# Designing a minibinder for a bacterial zinc-binding protein

The target is a bacterial zinc-binding protein: MKKKLISQINNPDAADTITNQHKKFGKTIGVNGCFGSSNIGQMTGFIARKIVSEIPSAFMRCPIGLYPEVEGPSQVMLYDDYQVVIDGCKGKCLGLTCEKAGLSMDLYYTLDDNFSLKKKPGPDFDEQKMNEIADLIIKDIRKMTDA

Starting binder: GPDKPKTLEELKEMSLEDRQAYFFRRFFRHQAENSPHNPEAAKVYRELIAAGGKLTKEQYREYYKILREIEEQ

This is the structural model for those sequences.
């Protein structure tokens, strides 16, 4: 049996009231990291947390629900106006998950490839580097939404 | 070259559009290199790279459909 694209499932009633509440003050930005076990995987999660703490219209979502096609979480992500996706390593697990679900990505990052970070066992990571990358992504988001 | 790894300083000096196109080209290249048993999929990724790497949401939707059709064969 074929996996359905998220857009083929499109069910407005599946989006919950929280998504509608989030849009009361403007367009919403889904910001998700792979949040994997390595140092750089952990960094993606803390980068996402910093972004959503600094940008009121940005929200972390539940991307794990995309593969099993959990309707609520998947529809929330479909209805975000922008998707920001951050992978840690060469596995590119979150980017691939989005691709296979048919969820477009407005901004995409892979920490080891894009920022020349070395993958090491986690959970500890370079917090200063995490902050520098998060600040770059925040600037990108503000530029993207300012148009 | 235009797709060589870049320093953080170099990345900060790029425009948003150029930086994202660069990151997407690297994503598609990785996918093309890791699809050796699916030459049709690899061709799609190489075409996305040649097109510059940044697509509209509609263009992303279309390439997802194409990749799905290839996988089903």
């Amino acid at each position: 049996m074929k996996k359905k694209l998220i857009s083929q499932i499109n069910n407005p009633d599946a989006a919950d009231t929280i998504t509608n509440q989030h849009k009361k003050f403007g367009k919403t930005i889904g910001v998700n990291g792979c949040f994997g076990s390595s140092n750089i995987g952990q960094m993606t999660g803390f980068i996402a947390r910093k972004i959503v703490s600094e940008i009121p219209s940005a929200f972390m979502r539940c991307p794990i629900g995309l593969y099993p096609e959990v309707e609520g979480p998947s529809q929330v992500m479909l209805y975000d106006d922008y998707q920001v996706v951050i992978d840690g390593c060469k596995g590119k697990c979150l980017g691939l998950t989005c691709e296979k679900a048919g969820l477009s990505m407005d901004l995409y990052y892979t920490l080891d490839d894009n920022f020349s970070l070395k993958k090491k066992p986690g959970p500890d990571f370079d917090e200063q580097k995490m902050n520098e990358i998060a600040d770059l992504i925040i600037k990108d988001i503000r530029k993207m939404t300012d148009a | 070259g235009p797709d060589k790894p870049k320093t953080l300083e170099e990345l900060k000096e790029m425009s948003l559009e150029d930086r994202q196109a660069y990151f997407f080209r690297r994503f598609f290249r990785h996918q093309a290199e890791n699809s050796p048993h699916n030459p049709e999929a690899a061709k799609v990724y190489r075409e996305l790279i040649a097109a510059g790497g940044k697509l509209t949401k509609e263009q992303y939707r279309e390439y997802y459909k194409i990749l799905r059709e290839i996988e089903e064969q």

All structures and outcomes here come from computation and have not been measured by experiment.

## Design 1

Should L16P/F27W/K57Y/Y60L be considered a downgrade from the parent, meaning the best design so far? Yes, it is a predicted downgrade. The binder's W27 adds packing on target L96, but Y57 gives up the lysine's salt bridge to target D106 and hydrogen bond to Q83. P16, in binder helix 2, loses target M144, while binder position 60 stays peripheral. Hydrogen bonds to the backbone of target Y108 and K90 also disappear, so polar losses may outweigh the new packing.

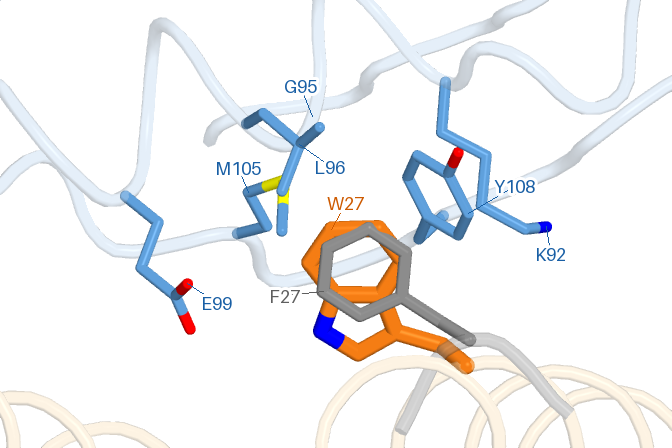
F27W beside target K92, G95, L96 and Y108, with the old side chain gray, the new one orange and target residues blue. Each close-up shows one of several predicted models, with close polar atoms joined by dashes; the description keeps to bonds found in a majority of the models.

## Design 2

Does L16V/R19Q hurt predicted binding? Yes, badly, and no reliable complex emerges. In the parent, L16 rests against target D140, K143 and M144, and R19 forms a salt bridge with that same aspartate. Valine is shorter and glutamine is uncharged, so either change could loosen this end of helix 2.

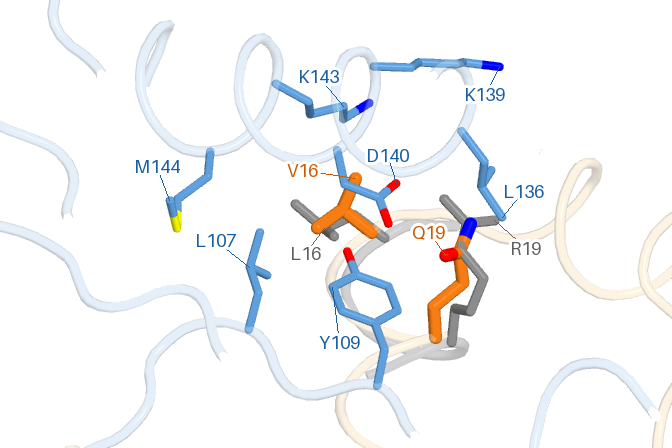
L16V/R19Q overlaid on the parent's pose, near target D140, K143 and M144.

## Design 3

If H30Q were adopted, would it be worth keeping? Yes, predicted binding improves. In helix 2, the glutamine preserves histidine's hydrogen bond to the backbone of target K90 and adds one to target K92. A flexible amide that both donates and accepts hydrogen bonds seems to suit this loop. This design becomes the parent.

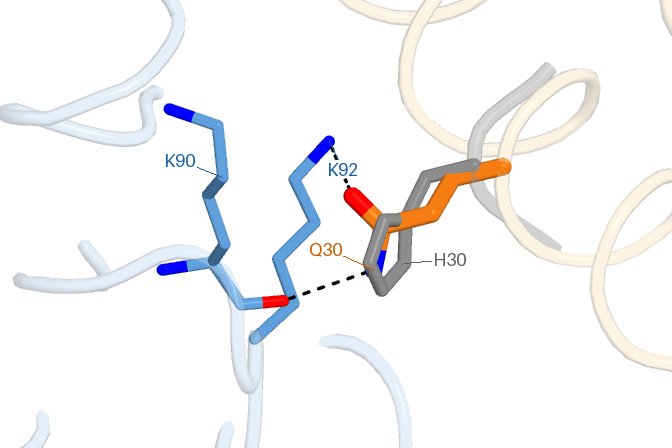
H30Q with target K90 and K92.

## Design 4

Should we worry that F27L might damage binding? Yes, binding is predicted to worsen. From helix 2, the binder's F27 spreads across target K92, G95, L96, M105 and Y108, whereas leucine reaches only K92 and Y108. Both side chains are hydrophobic, so the ring's size and shape probably make the difference.

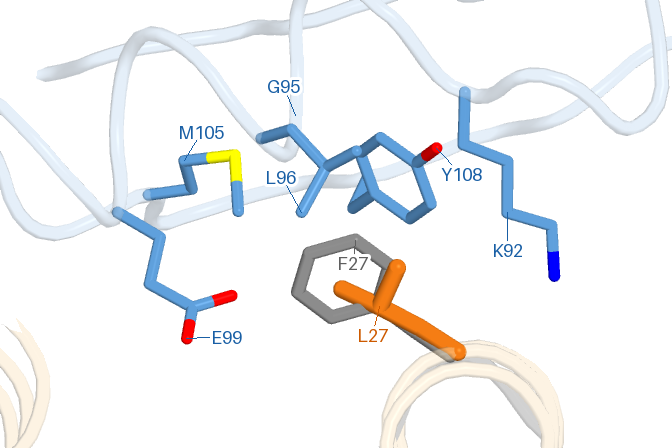
F27L among target K92, G95, L96, M105 and Y108.

## Design 5

Does L8Y/E17K/Q31A/R68L leave predicted binding unchanged? No, it goes down. The binder's A31 loses a hydrogen bond to target E99, and its L68 trades one to the backbone of target K100 for packing on K3 and L5. Binder Y8 keeps target F115 but loses E132, and binder position 17 has little contact either way. The missing hydrogen bonds are a plausible cause, though no change is isolated.

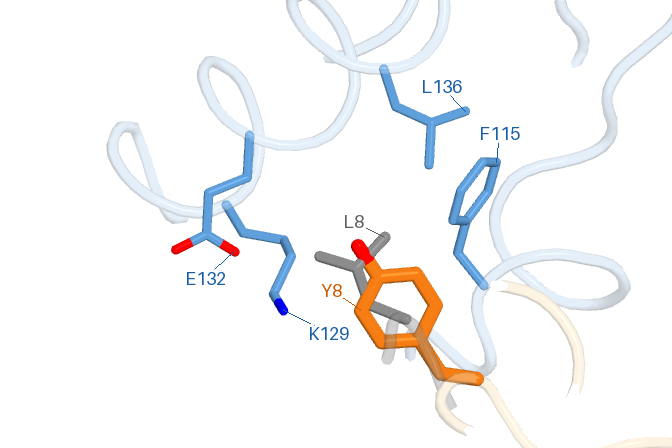
L8Y near target F115, K129, E132 and L136.

## Design 6

Relative to the parent, would K57G be expected to raise or lower binding? Lower it, most likely. K57, in binder helix 4, forms a salt bridge with target D106, hydrogen-bonds to the backbone of D81 and lies against S104. Glycine merely grazes the surface, which suggests that the lysine's reach and positive charge matter. Glycine may also destabilize the helix.

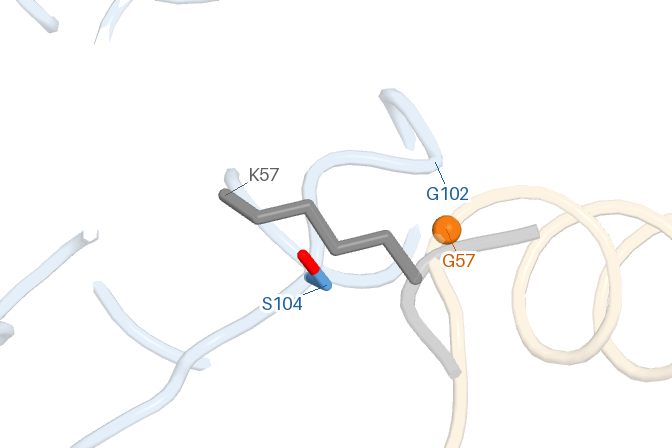
K57G near target G102 and S104, with the parent overlaid on the new pose.

## Design 7

Does R26K/L67Y count as a downgrade? Yes, a large one is predicted. The binder's K26 retains the salt bridge to target D113 and adds a hydrogen bond to its backbone. In binder helix 4, Y67 loses the leucine's packing on target E99, and nearby Y64 loses target L103. That points tentatively to L67Y, but the contacts do not explain so large a drop.

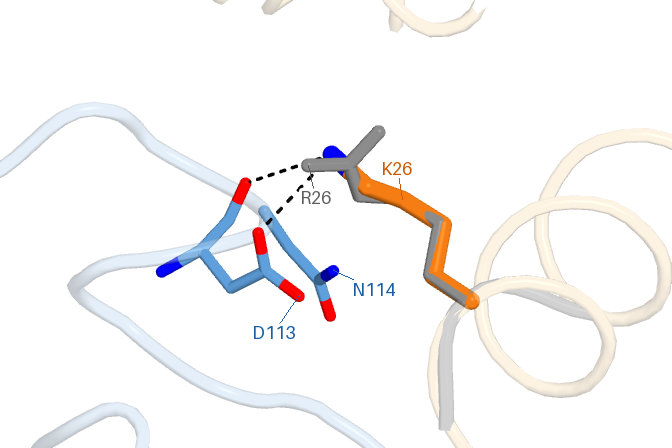
R26K beside target D113 and N114.

## Design 8

Does F24E/Y45M/R61N/E71F hurt binding? Yes, predicted binding falls sharply, and the binder cannot be placed with confidence. F24E puts a charge where a ring lay against target M105 and Y108, and E71F removes the acid paired with target K100. These seem likelier causes than the changes at binder Y45 and R61, which only brush the target in the parent.

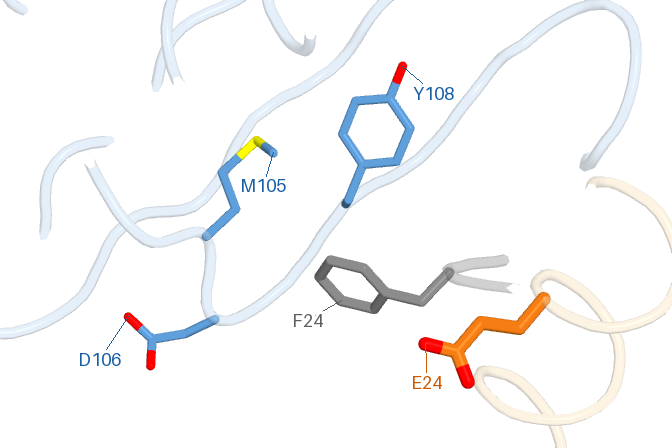
F24E with target M105, D106 and Y108.

## Design 9

Would L8Q be worth keeping? No, predicted binding declines. In helix 1, the glutamine still meets target F115 and gains a hydrogen bond to the backbone of N114, but no longer packs against E132. Binder L11 also loses target F115, among other shifts. The new bond apparently does not repay the loss of leucine's nonpolar fit.

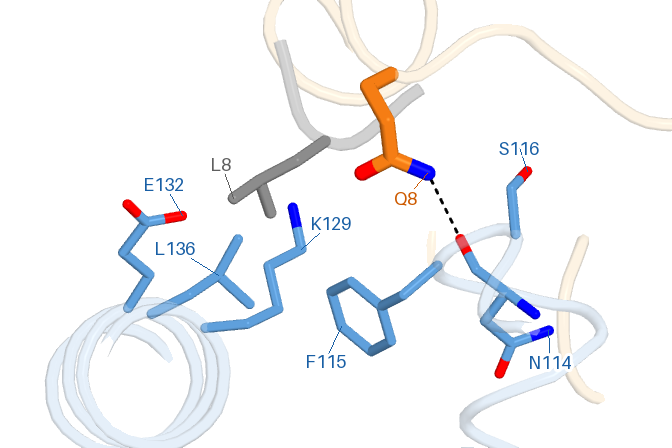
L8Q near target N114, F115 and E132.

## Design 10

Is there reason to fear that Q30E/K57Y wrecks binding? Yes, predicted binding is far worse, with no dependable bound arrangement. Glutamate cannot donate a hydrogen bond to the backbone of target K90 as glutamine can, and tyrosine cannot replace the salt bridge to target D106. Both changes may contribute.

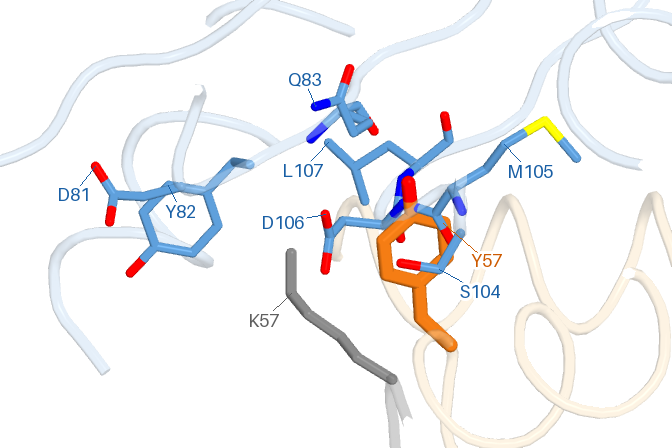
K57Y overlaid on the parent's pose, near target D81, Q83, S104 and D106.

## Design 11

Does L16F/F27L leave predicted binding as it is? No, it drops steeply. The binder's F16 adds target L107 to its contacts, but L27 retains only target Y108. Binder Q20 also switches its hydrogen bond from the backbone of target Y108 to D140. Since F27L alone costs less, the bulkier F16 appears to add harm here, perhaps by shifting helix 2.

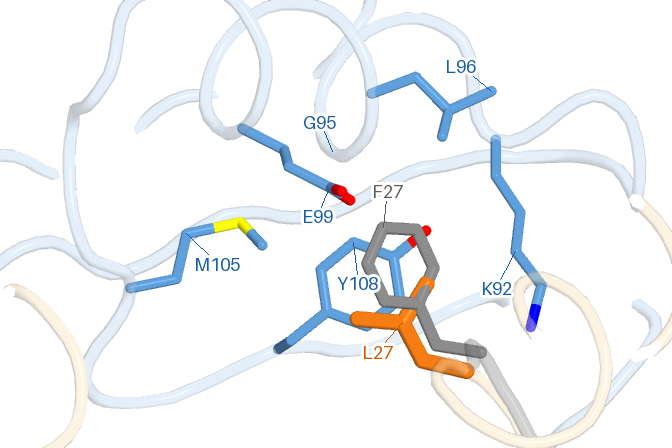
F27L with target K92, G95, L96, M105 and Y108.

## Design 12

Would P5K/F23N/Q31R/Y60Q be expected to raise or lower binding? Raise it, most likely. The binder's K5, in a loop, gains a salt bridge to target D112, and its R31 turns a hydrogen bond with target E99 into another, although both sit near target lysines. Binder N23 trades the ring's packing on target Y109 for hydrogen bonds to N114 and the backbone of Y108. Binder Q60 bonds to the backbone of target M105, where tyrosine made little contact.

Better polar matching probably explains the gain, but no single change can claim it. All four pass into the new parent.

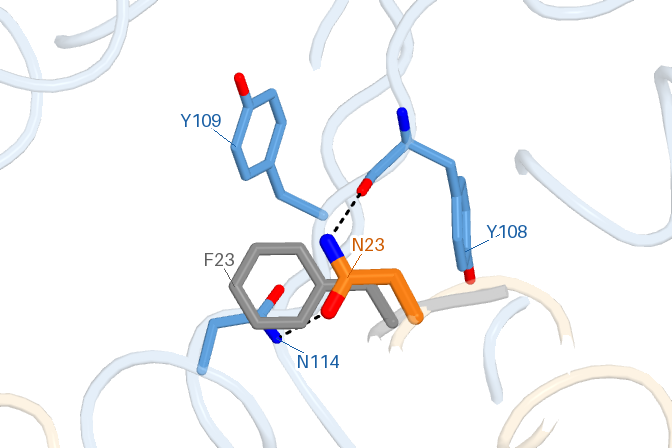
F23N beside target Y108, Y109 and N114.

## Design 13

Should K6R/F27Q/K57R/R61W be considered a downgrade? Yes, a severe one in the prediction, which leaves the binder's placement uncertain. F27Q removes the ring covering target G95, L96 and Y108, a plausible cause given design 4. K57R keeps the charge facing target D106 but alters its geometry. Binder K6 and R61 are marginal contacts in the parent, though a bulky tryptophan might fit poorly.

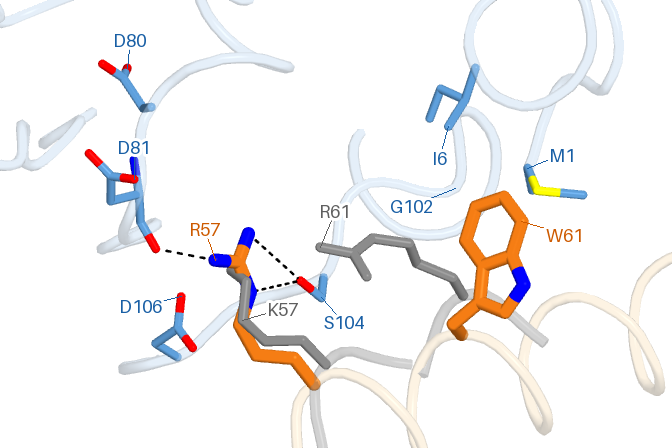
K57R/R61W near target D81, G102, S104 and D106.

## Design 14

Does L11M/H37D hurt binding? No, it is predicted to help. In binder helix 1, M11 reaches target N114 and F115, where leucine met only N114. Binder L8 also gains a backbone-to-backbone hydrogen bond with target F115 and packing on I133. The binder's loop position 37 makes no lasting contact before or after, so the flexible methionine is the likelier contributor, though it is not tested alone. Both changes join the parent.

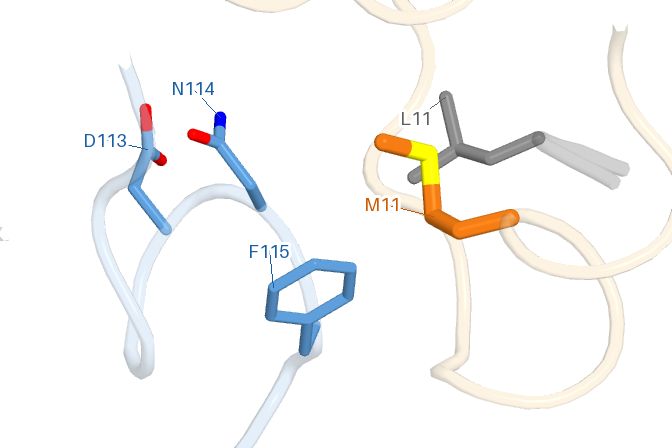
L11M with target D113, N114 and F115.

## Design 15

If F24M/F27K/R31Y/K57G were adopted, would it be worth keeping? No, predicted binding declines greatly, and no trustworthy complex results. The binder loses both rings that lie against target Y108, along with the positive charges paired with target E99 and D106. Any of these losses could matter.

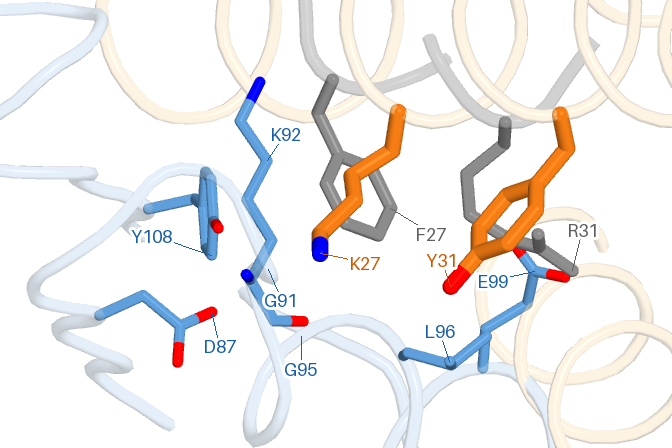
F27K/R31Y overlaid on the parent's pose, near target K92, L96, E99 and Y108.

## Design 16

Should we worry about T7V/R19F/K57F/R68K? Yes, binding is predicted to worsen greatly, with no convincing fit to the target. The phenylalanines cannot form the parent's salt bridges to target D140 and D106, which is probably the main cost. R68K may also disturb a hydrogen bond to the backbone of target K100, while binder T7 has little contact to lose.

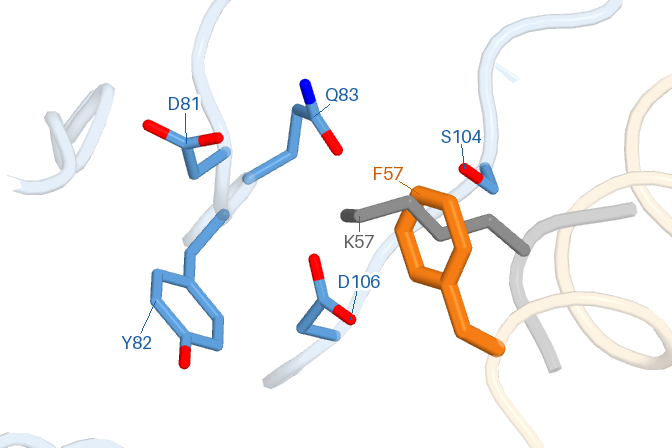
K57F overlaid on the parent's pose, near target D81, Q83, S104 and D106.

## What the target wants

Design 14 is the best overall and is predicted to bind far better than the start. It carries P5K/L11M/F23N/H30Q/Q31R/H37D/Y60Q.

Final binder: GPDKKKTLEEMKEMSLEDRQAYNFRRFFRQRAENSPDNPEAAKVYRELIAAGGKLTKEQQREYYKILREIEEQ

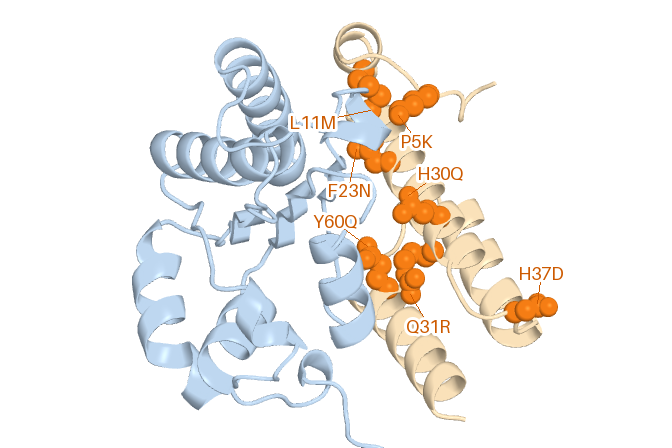
The final complex, with the target pale blue, the binder pale orange and side chains that differ from the start as orange spheres.

The predictions favor a nonpolar center, with binder F24 and F27 against target M105 and Y108. They also favor nonpolar L8 and M11 on the binder beside target F115, and leucine at binder position 16 near target M144.

Around these patches, they favor charges that complement the target's. Binder K5, R19, R26, R31 and K57 pair with target D112, D140, D113, E99 and D106, respectively, and binder E71 pairs with target K100. Amides at binder positions 20, 23, 30 and 60 hydrogen-bond to the target's backbone. The evidence is cleanest for binder L8, F27, Q30 and K57, whose positions are each tested alone. The rest is inferred from contacts and grouped changes.

The predictions argue against shrinking the binder's F27, making its positions 8, 24 or 27 polar, or removing its positive charges at 19 and 57. They also caution against adding bulk where the extra packing comes at the cost of an existing hydrogen bond or salt bridge.